# Antibody variants against a bacterial methyltransferase domain

The surface this antibody Fv covers is a helix studded with alanines and glutamates, flanked by loops that offer proline, leucine and tryptophan. It belongs to a bacterial 6-O-methylguanine DNA methyltransferase, DNA binding domain protein. Every structure and outcome here is a model's prediction, and none has been checked by experiment.

Target sequence: MRMPENFDAEVYAVVAEIPAGRVVSYKQIARLVGMPDHARRVGRALAEAPAGLPCHRVVNSAGRTVPGWTRQRELLEAEGVRFKTNGCADLARCGWMEIR

Starting design: VH: EVQLVQSGAEVKKPGSSVKVSCKASGGTFSTSVISWVRQAPGQGLEWMGGIYVLINLTNYAQKFQGRVTITADESTSTAYMELSSLRSEDTAVYYCARHDFNPAGDYKGSWGQGTLVTVSS VL: NFMLTQPHSVSESPGKTVTISCTRSSGNIGGSYVYWYQQRPGSAPTTVIYRNDERPSGVPDRFSGSIDSSSNSASLTISGLKTEDEADYYCQSLLIIRRLRVFGGGTKLTVL

Backbone model:
């Protein structure tokens, strides 16, 4: 499948729309932009994201925050995101979109 | 609190262009999504397009594609909408509306006061 | 692309409750956020509900929003109706993939 010409911009637009108190996985974003096998590419786009995008609202499929980014969990908890005892965000309760 | 102040009413001839400004104060302009919405006399609201200011990404409704240009100037916290090739059915009140990335607080969407554009010979 | 269908008009007596529907023609209503706007005659619209069910500061709690996945619709409910609630009400939804916003046709609320 051909990469969209504006892949990073598409990722950034999706991230901009994630509401406070909700989380989305890299895989879900990849699916939304039409490139479902490109979750790592989403991660690379977010590493270069402009300041001000709510990138802290993006977690992996298990709900895991970025290793070494201790403030990510604090930001999410301040927005009302629940965390499970294993340290992952509770995607079942705080996930943004039902993408079926 | 975010406020949006639009430029004044305009009277235009068919075939010309109009550029309406929308100056934001309060809040953070760079995290804004600015929409342009019009309302013809006696009609409902019609979305024309918008801009994600932070990433300079524009989107236009298909009806206006090719005739509308939306821009933003972060240094003045001002968004612009330019509509070209005006016709009488473009007579409407044009609104800007702001939606915001609000990481932990209330969403404070706001609307400009509207700009009447009248297209007549 | 999708359409949002609203009733053309609704009416109810002061003190009562009214519900205005907003039905999405295709795709899942729960896959986006729904906003509700109030417009009084001669005035700019104002936001009364954002993100399905949240109220901006200054909007009375008698305004509430909800999503019904089974009917693929959103609803604006106004309880304790006051004559000042007489206005046009519009729903709006976002098609995230194309970043397009869609307005419903609007509903005229009359408070009799």

Numbering runs sequentially along each chain instead of following an antibody scheme. Binder residues are marked heavy or light.

In the starting design, heavy Tyr52 hydrogen-bonds to target Glu17, while light Arg99 and Arg101 form salt bridges with target Glu10 and Glu17, respectively. The heavy chain also covers the target loop around Leu53, and the light chain reaches target Pro19 and Trp96.

## Heavy T31I

Heavy T31I lowers predicted affinity relative to the starting design. The threonine, in CDR-H1, rests against target Gly52. Isoleucine adds bulk and removes a hydroxyl, but the variant cannot be placed reliably on the target, so the cause remains open.

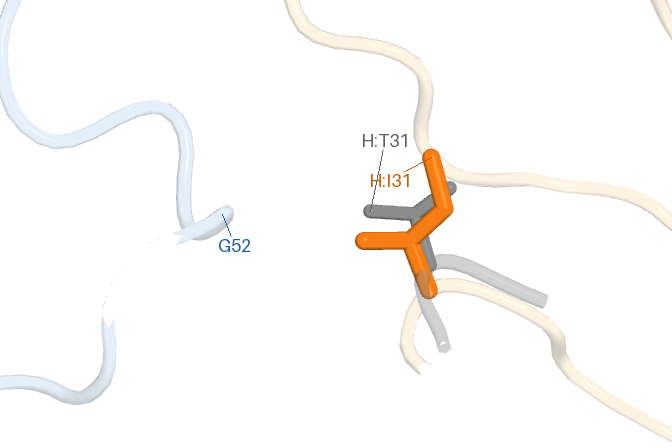
Heavy T31I is shown with the old side chain in gray, the new one in orange and target Gly52 in blue. In every panel, a dashed line is a polar contact in that particular model; the text counts only contacts that most of the models share.

## Heavy I55Y and light I97V

With heavy I55Y and light I97V, predicted affinity stays about the same. Heavy Ile55 in CDR-H2 contacts target Tyr12 and Ala13; in a shifted pose, tyrosine keeps Tyr12 and trades Ala13 for Ala9 and Pro50. Light residue 97 only grazes the target either way. Gains and losses may cancel, and neither edit is kept.

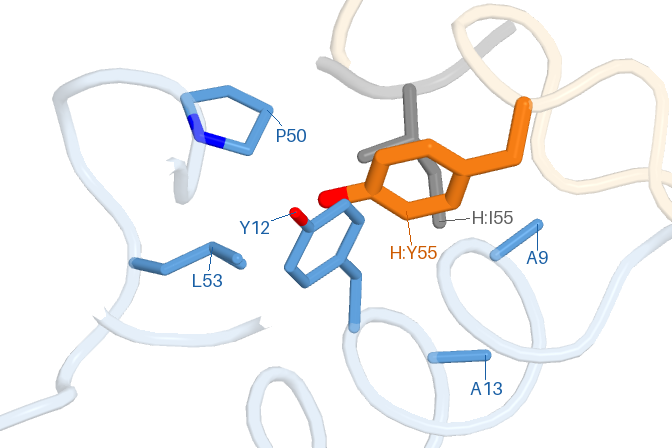
Heavy I55Y appears among target Ala9, Tyr12, Ala13, Pro50 and Leu53.

## Light I96V

Light I96V leaves predicted affinity essentially unchanged. The smaller CDR-L3 side chain still meets target Trp96 and, as the binder shifts, also reaches Leu32. Light Gly31 and Tyr33 gain hydrogen bonds, while some packing is lost elsewhere. Valine seems an adequate hydrophobic substitute, but it is not carried forward.

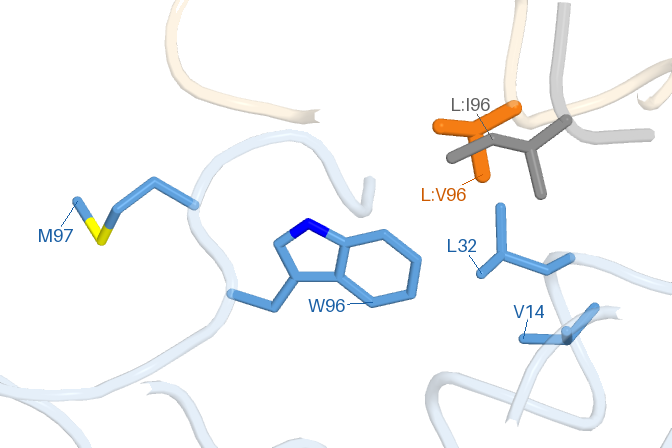
Light I96V is drawn with target Val14, Leu32, Trp96 and Met97.

## Light R99K

Predicted affinity holds steady with light R99K. Like arginine, lysine at this CDR-L3 position forms a salt bridge with target Glu10 and lies against Ala13. A positive charge on a long, flexible side chain appears sufficient. The arginine stays.

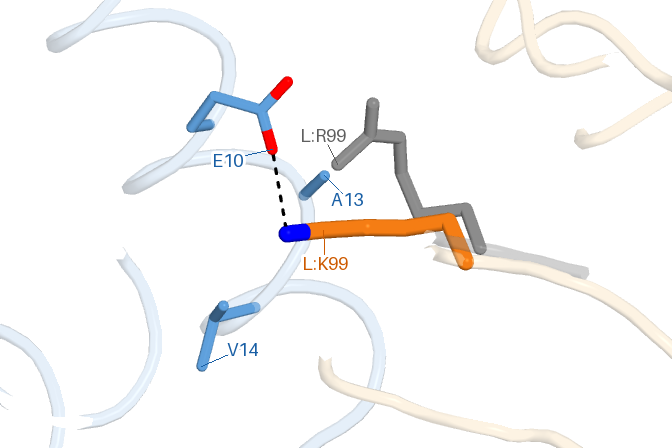
Light R99K sits beside target Glu10, Ala13 and Val14.

## Heavy V33D and light L94Y

Combining heavy V33D with light L94Y gives much lower predicted affinity. Both original residues lie by target Glu17: heavy Val33 brushes it and light Leu94 packs against it. No dependable pose emerges for the variant. Aspartate could repel the glutamate and tyrosine could crowd it, but their effects cannot be separated.

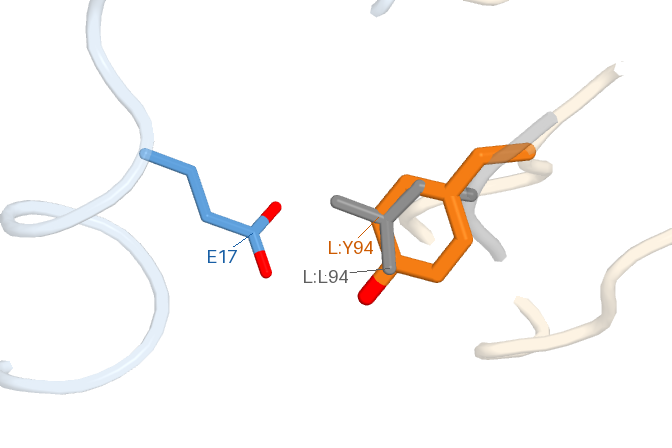
Light L94Y is shown near target Glu17.

## Heavy F101V and light I96V

The variant carrying heavy F101V and light I96V has lower predicted affinity. Heavy Phe101 in CDR-H3 originally spans target Ala16 and Leu53, and the new contacts are uncertain. Since light I96V alone makes little difference, the heavy edit is the likelier cause, perhaps because valine is too short to bridge helix and loop.

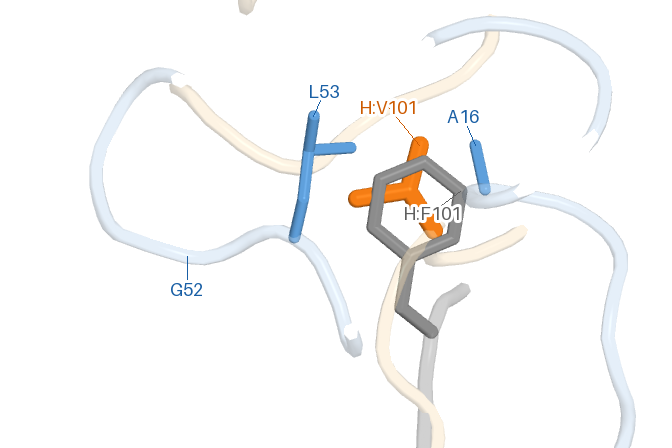
Heavy F101V appears with target Ala16, Gly52 and Leu53.

## Heavy Y52E and light I96Y

Heavy Y52E with light I96Y sends predicted affinity far lower. The first edit removes a ring that packs on target Ala16 and Glu17, and replaces a hydrogen-bond donor to Glu17 with a like charge. The second puts a larger residue by target Trp96. Either could hurt, and the model offers no trustworthy pose to distinguish them.

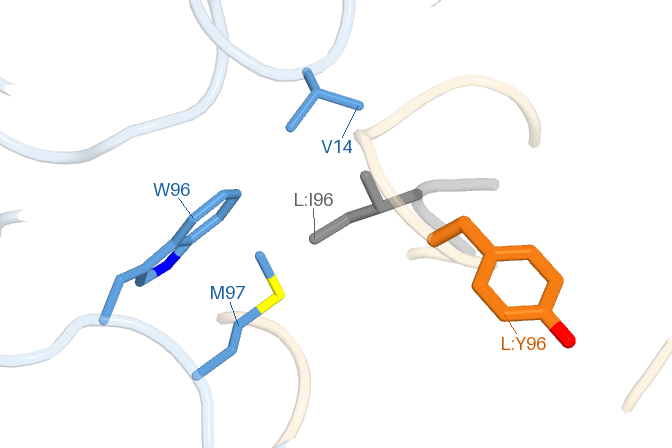
Light I96Y, laid onto the earlier design's pose, is shown with target Val14, Trp96 and Met97.

## Heavy I55F

Heavy I55F gives much higher predicted affinity than the starting design. Phenylalanine retains the contacts of isoleucine with target Tyr12 and Ala13 and adds Ala9, Pro50 and Leu53, a largely nonpolar patch suited to a hydrophobic ring.

The pose also shifts. Heavy Leu57 reaches target Glu10, and heavy Phe101 meets target Gly52 as heavy Thr31 and Leu54 leave it. The gain may therefore reflect both local packing and a reseating of the binder. This variant becomes the best design so far.

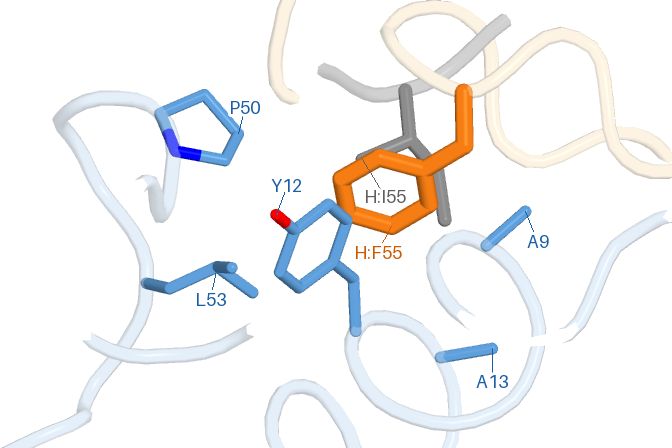
Heavy I55F is drawn among target Ala9, Tyr12, Ala13, Pro50 and Leu53.

## Light Y33F and light V34Y

Adding light Y33F and V34Y makes little difference to predicted affinity. In CDR-L1, light residue 33 loses its hydroxyl and its hydrogen bond to the backbone of target Ala20. In a shifted pose it keeps target Pro19 and gains Trp96 and Glu98, which may compensate. Light residue 34 makes no lasting contact in either form. Neither edit is retained.

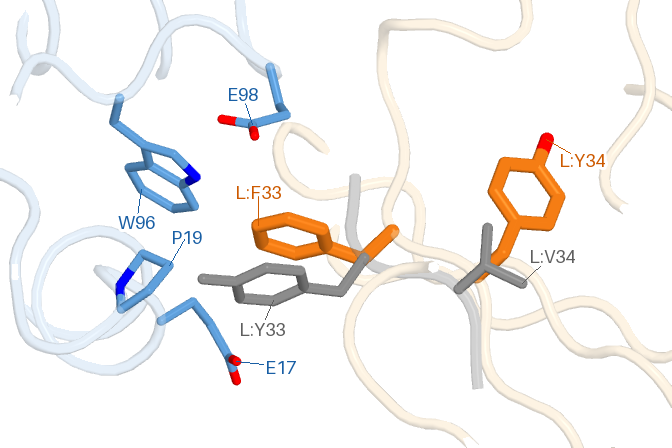
Light Y33F and V34Y appear with target Glu17, Pro19, Trp96 and Glu98, with the old binder laid onto the new pose.

## Light R51E

Predicted affinity is far lower with light R51E. This CDR-L2 arginine touches target Pro19 in the starting design but has no consistent partner in the best design so far, and the variant's pose is unresolved. Contacts do not explain the result, though reversing a charge could be unfavorable near an acidic surface.

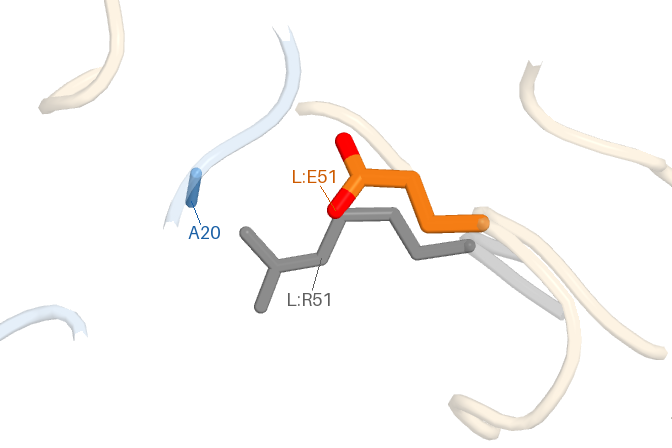
Light R51E, laid onto the earlier design's pose, is shown with target Ala20.

## Heavy Y52E and heavy L57R

Together, heavy Y52E and L57R lower predicted affinity sharply. Before these CDR-H2 edits, heavy Tyr52 contacts target Ala13 and hydrogen-bonds to Glu17, while heavy Leu57 lies on target Ala9 and Glu10. The new arrangement cannot be modelled with confidence. Both variants containing Y52E fare badly, consistent with repulsion from target Glu17, although neither isolates that edit.

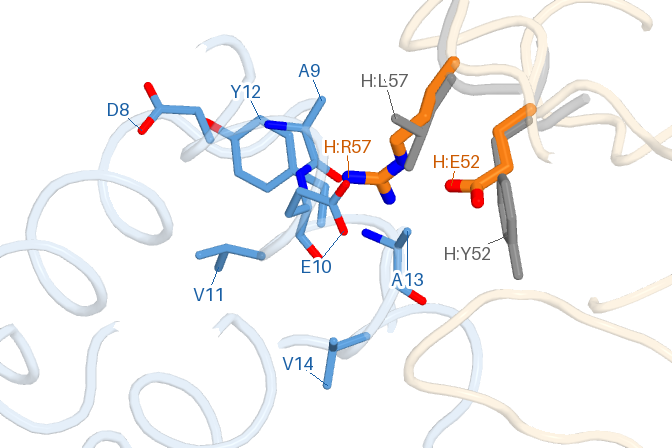
Heavy Y52E and L57R, laid onto the earlier design's pose, appear along target residues Asp8 to Val14.

## Heavy L54I and heavy F101L

Heavy L54I plus F101L yields much lower predicted affinity. Heavy Leu54 packs against target Pro50, which isoleucine only skims. Heavy Phe101 covers target Ala16, Gly52 and Leu53, whereas leucine just reaches Ala16. Heavy Tyr52 also loses its packing on target Glu17. Both edits preserve hydrophobicity, so shape seems to matter at one or both positions.

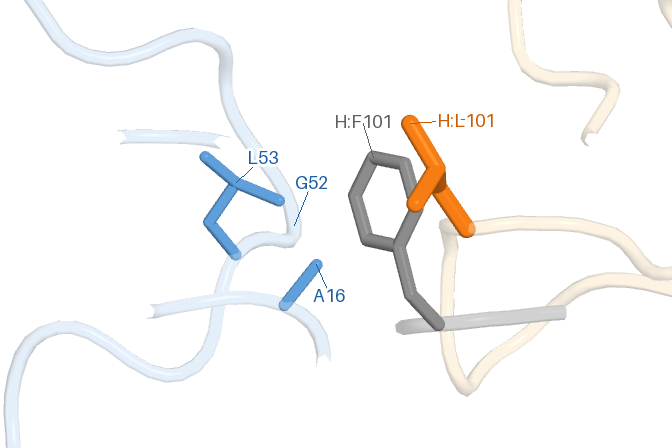
Heavy F101L is drawn with target Ala16, Gly52 and Leu53.

## Heavy F55M and light G31N

With heavy F55M and light G31N, predicted affinity is lower. Methionine holds target Ala9, Tyr12 and Ala13 but gives up Pro50 and Leu53. The asparagine keeps glycine's backbone hydrogen bond to target Trp96, adds one to the Met97 backbone, and contacts Met97 and Glu98. Either edit could be responsible, and new contacts evidently do not guarantee a net gain.

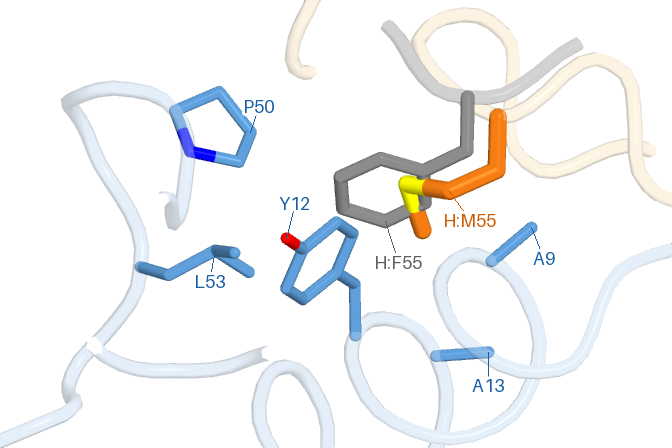
Heavy F55M appears among target Ala9, Tyr12, Ala13, Pro50 and Leu53.

## Heavy F101R

On its own, heavy F101R makes predicted affinity much lower. Arginine still meets target Ala16 but loses Gly52 and Leu53, and neighboring heavy Asn102 also lets go of target Gly52. A flexible, charged side chain seems a poor replacement for a flat ring on this nonpolar patch.

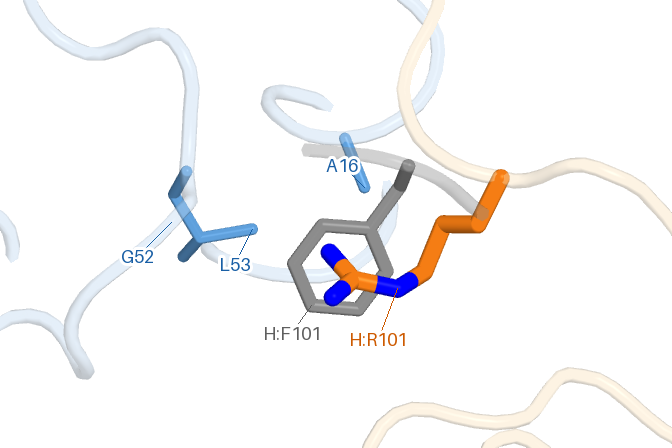
Heavy F101R is shown beside target Ala16, Gly52 and Leu53.

## Light G31Y and light I97V

Light G31Y paired with I97V brings higher predicted affinity. Tyrosine in CDR-L1 preserves the backbone hydrogen bond to target Trp96 and packs against Arg22, Trp96, Met97 and Glu98, where glycine has no side chain to offer. In CDR-L3, valine loosens the contact with target Leu32 and brushes Ile99. The added ring is a plausible source of the gain, but no variant tests it alone. Both edits join heavy I55F in the best design so far.

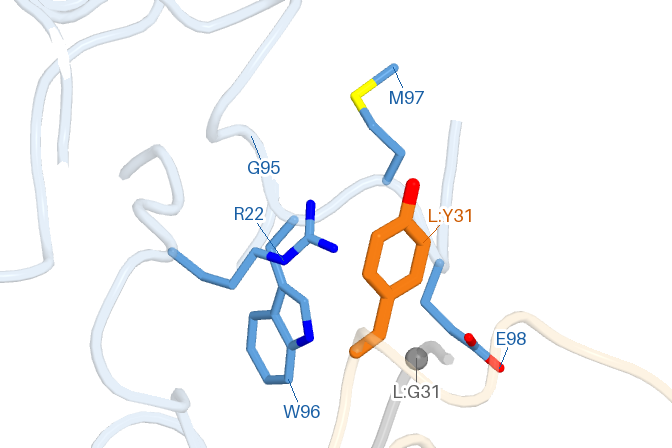
Light G31Y is drawn with target Arg22, Gly95, Trp96, Met97 and Glu98.

## Light G27N

Light G27N has no appreciable effect on predicted affinity. Glycine and asparagine at this CDR-L1 position both make only glancing contact with target Glu98, so the added amide apparently finds little to do. The glycine remains.

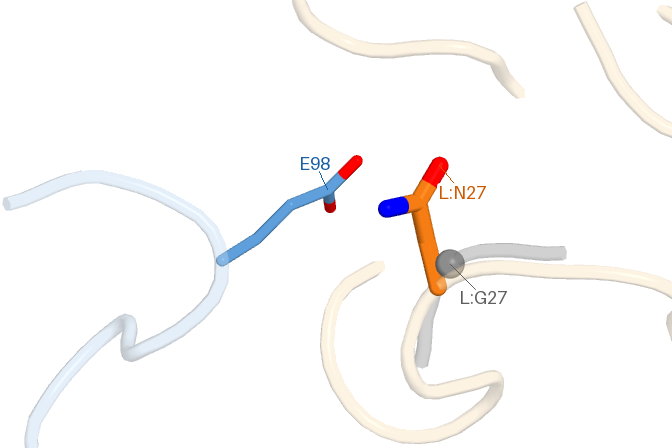
Light G27N appears near target Glu98.

## Heavy F55V

After heavy F55V, predicted affinity is about level with the best design so far. Valine keeps target Ala9 and Tyr12 but loses Ala13, Pro50 and Leu53. Meanwhile, heavy Tyr52, Leu54 and Pro103 pick up target Ala16, Leu53 and His56, respectively. These contacts may compensate, which suggests that the value of the ring depends on the rest of the interface. Phenylalanine is retained.

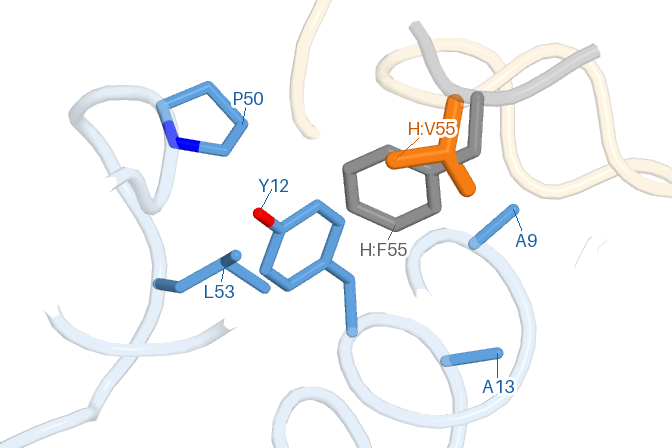
Heavy F55V is shown with target Ala9, Tyr12, Ala13, Pro50 and Leu53.

## Heavy N102F and light I96T

Heavy N102F and light I96T together leave predicted affinity far lower. The new CDR-H3 ring extends the contact with target Gly52 to Ala51 and Leu53, but heavy Phe101 loses target Gly52 and heavy Pro103 loses target Pro54. The smaller, more polar threonine keeps target Trp96 while losing Leu32 and Glu98. Disturbed packing in either chain could account for the drop, and neither edit is kept.

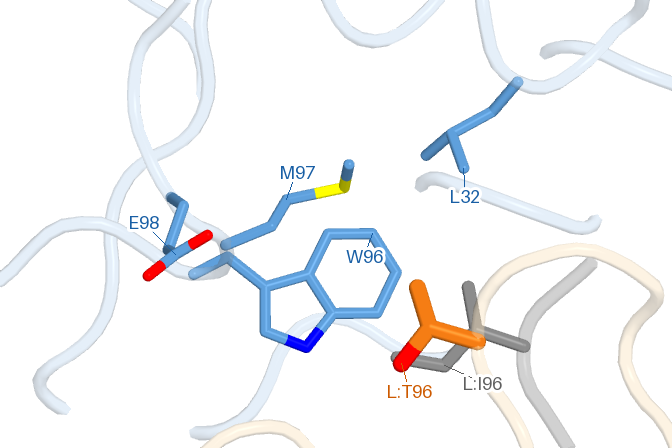
Light I96T is drawn with target Leu32, Trp96, Met97 and Glu98.

## The final design: heavy I55F, light G31Y and light I97V

The best design overall carries heavy I55F, light G31Y and light I97V. Its predicted affinity is much higher than that of the starting design, and its interface is modelled with moderate confidence.

Final sequence: VH: EVQLVQSGAEVKKPGSSVKVSCKASGGTFSTSVISWVRQAPGQGLEWMGGIYVLFNLTNYAQKFQGRVTITADESTSTAYMELSSLRSEDTAVYYCARHDFNPAGDYKGSWGQGTLVTVSS VL: NFMLTQPHSVSESPGKTVTISCTRSSGNIGYSYVYWYQQRPGSAPTTVIYRNDERPSGVPDRFSGSIDSSSNSASLTISGLKTEDEADYYCQSLLIVRRLRVFGGGTKLTVL

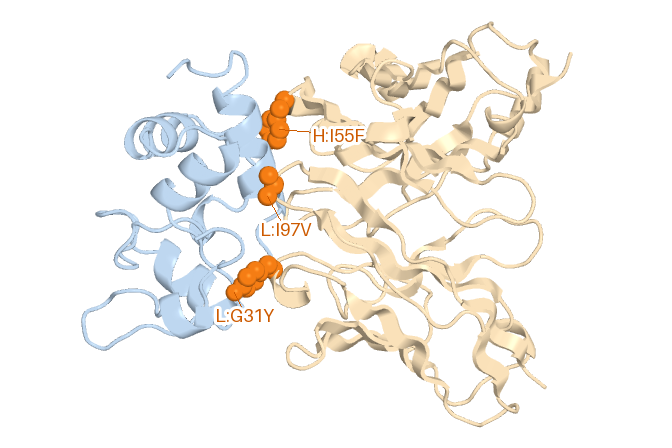
The whole final complex shows the target in pale blue and the binder in pale orange, with side chains that differ from the start as orange spheres.

## What this target wants from a binder

The predictions favor hydrophobic side chains that span the target's helix and its Pro50 to Leu53 loop. Heavy position 101 does best with phenylalanine, as every variant replacing it has lower predicted affinity. At heavy 55, phenylalanine is strongly favored over the starting isoleucine, although valine matches it in the final background.

Around the target's glutamates, the favored designs supply hydrogen-bond donors and positive charge: heavy Tyr52 and light Arg101 for Glu17, and arginine or lysine at light 99 for Glu10. Near target Trp96, the predictions favor tyrosine at light 31, tested only alongside valine at light 97, and accept isoleucine or valine at light 96.

They argue against arginine at heavy 101 and glutamate at light 51. With less certainty, because the edits come in pairs, they also discourage acidic residues at heavy 33 or 52, smaller side chains at heavy 101, and bulky rings at heavy 102, light 94 or light 96.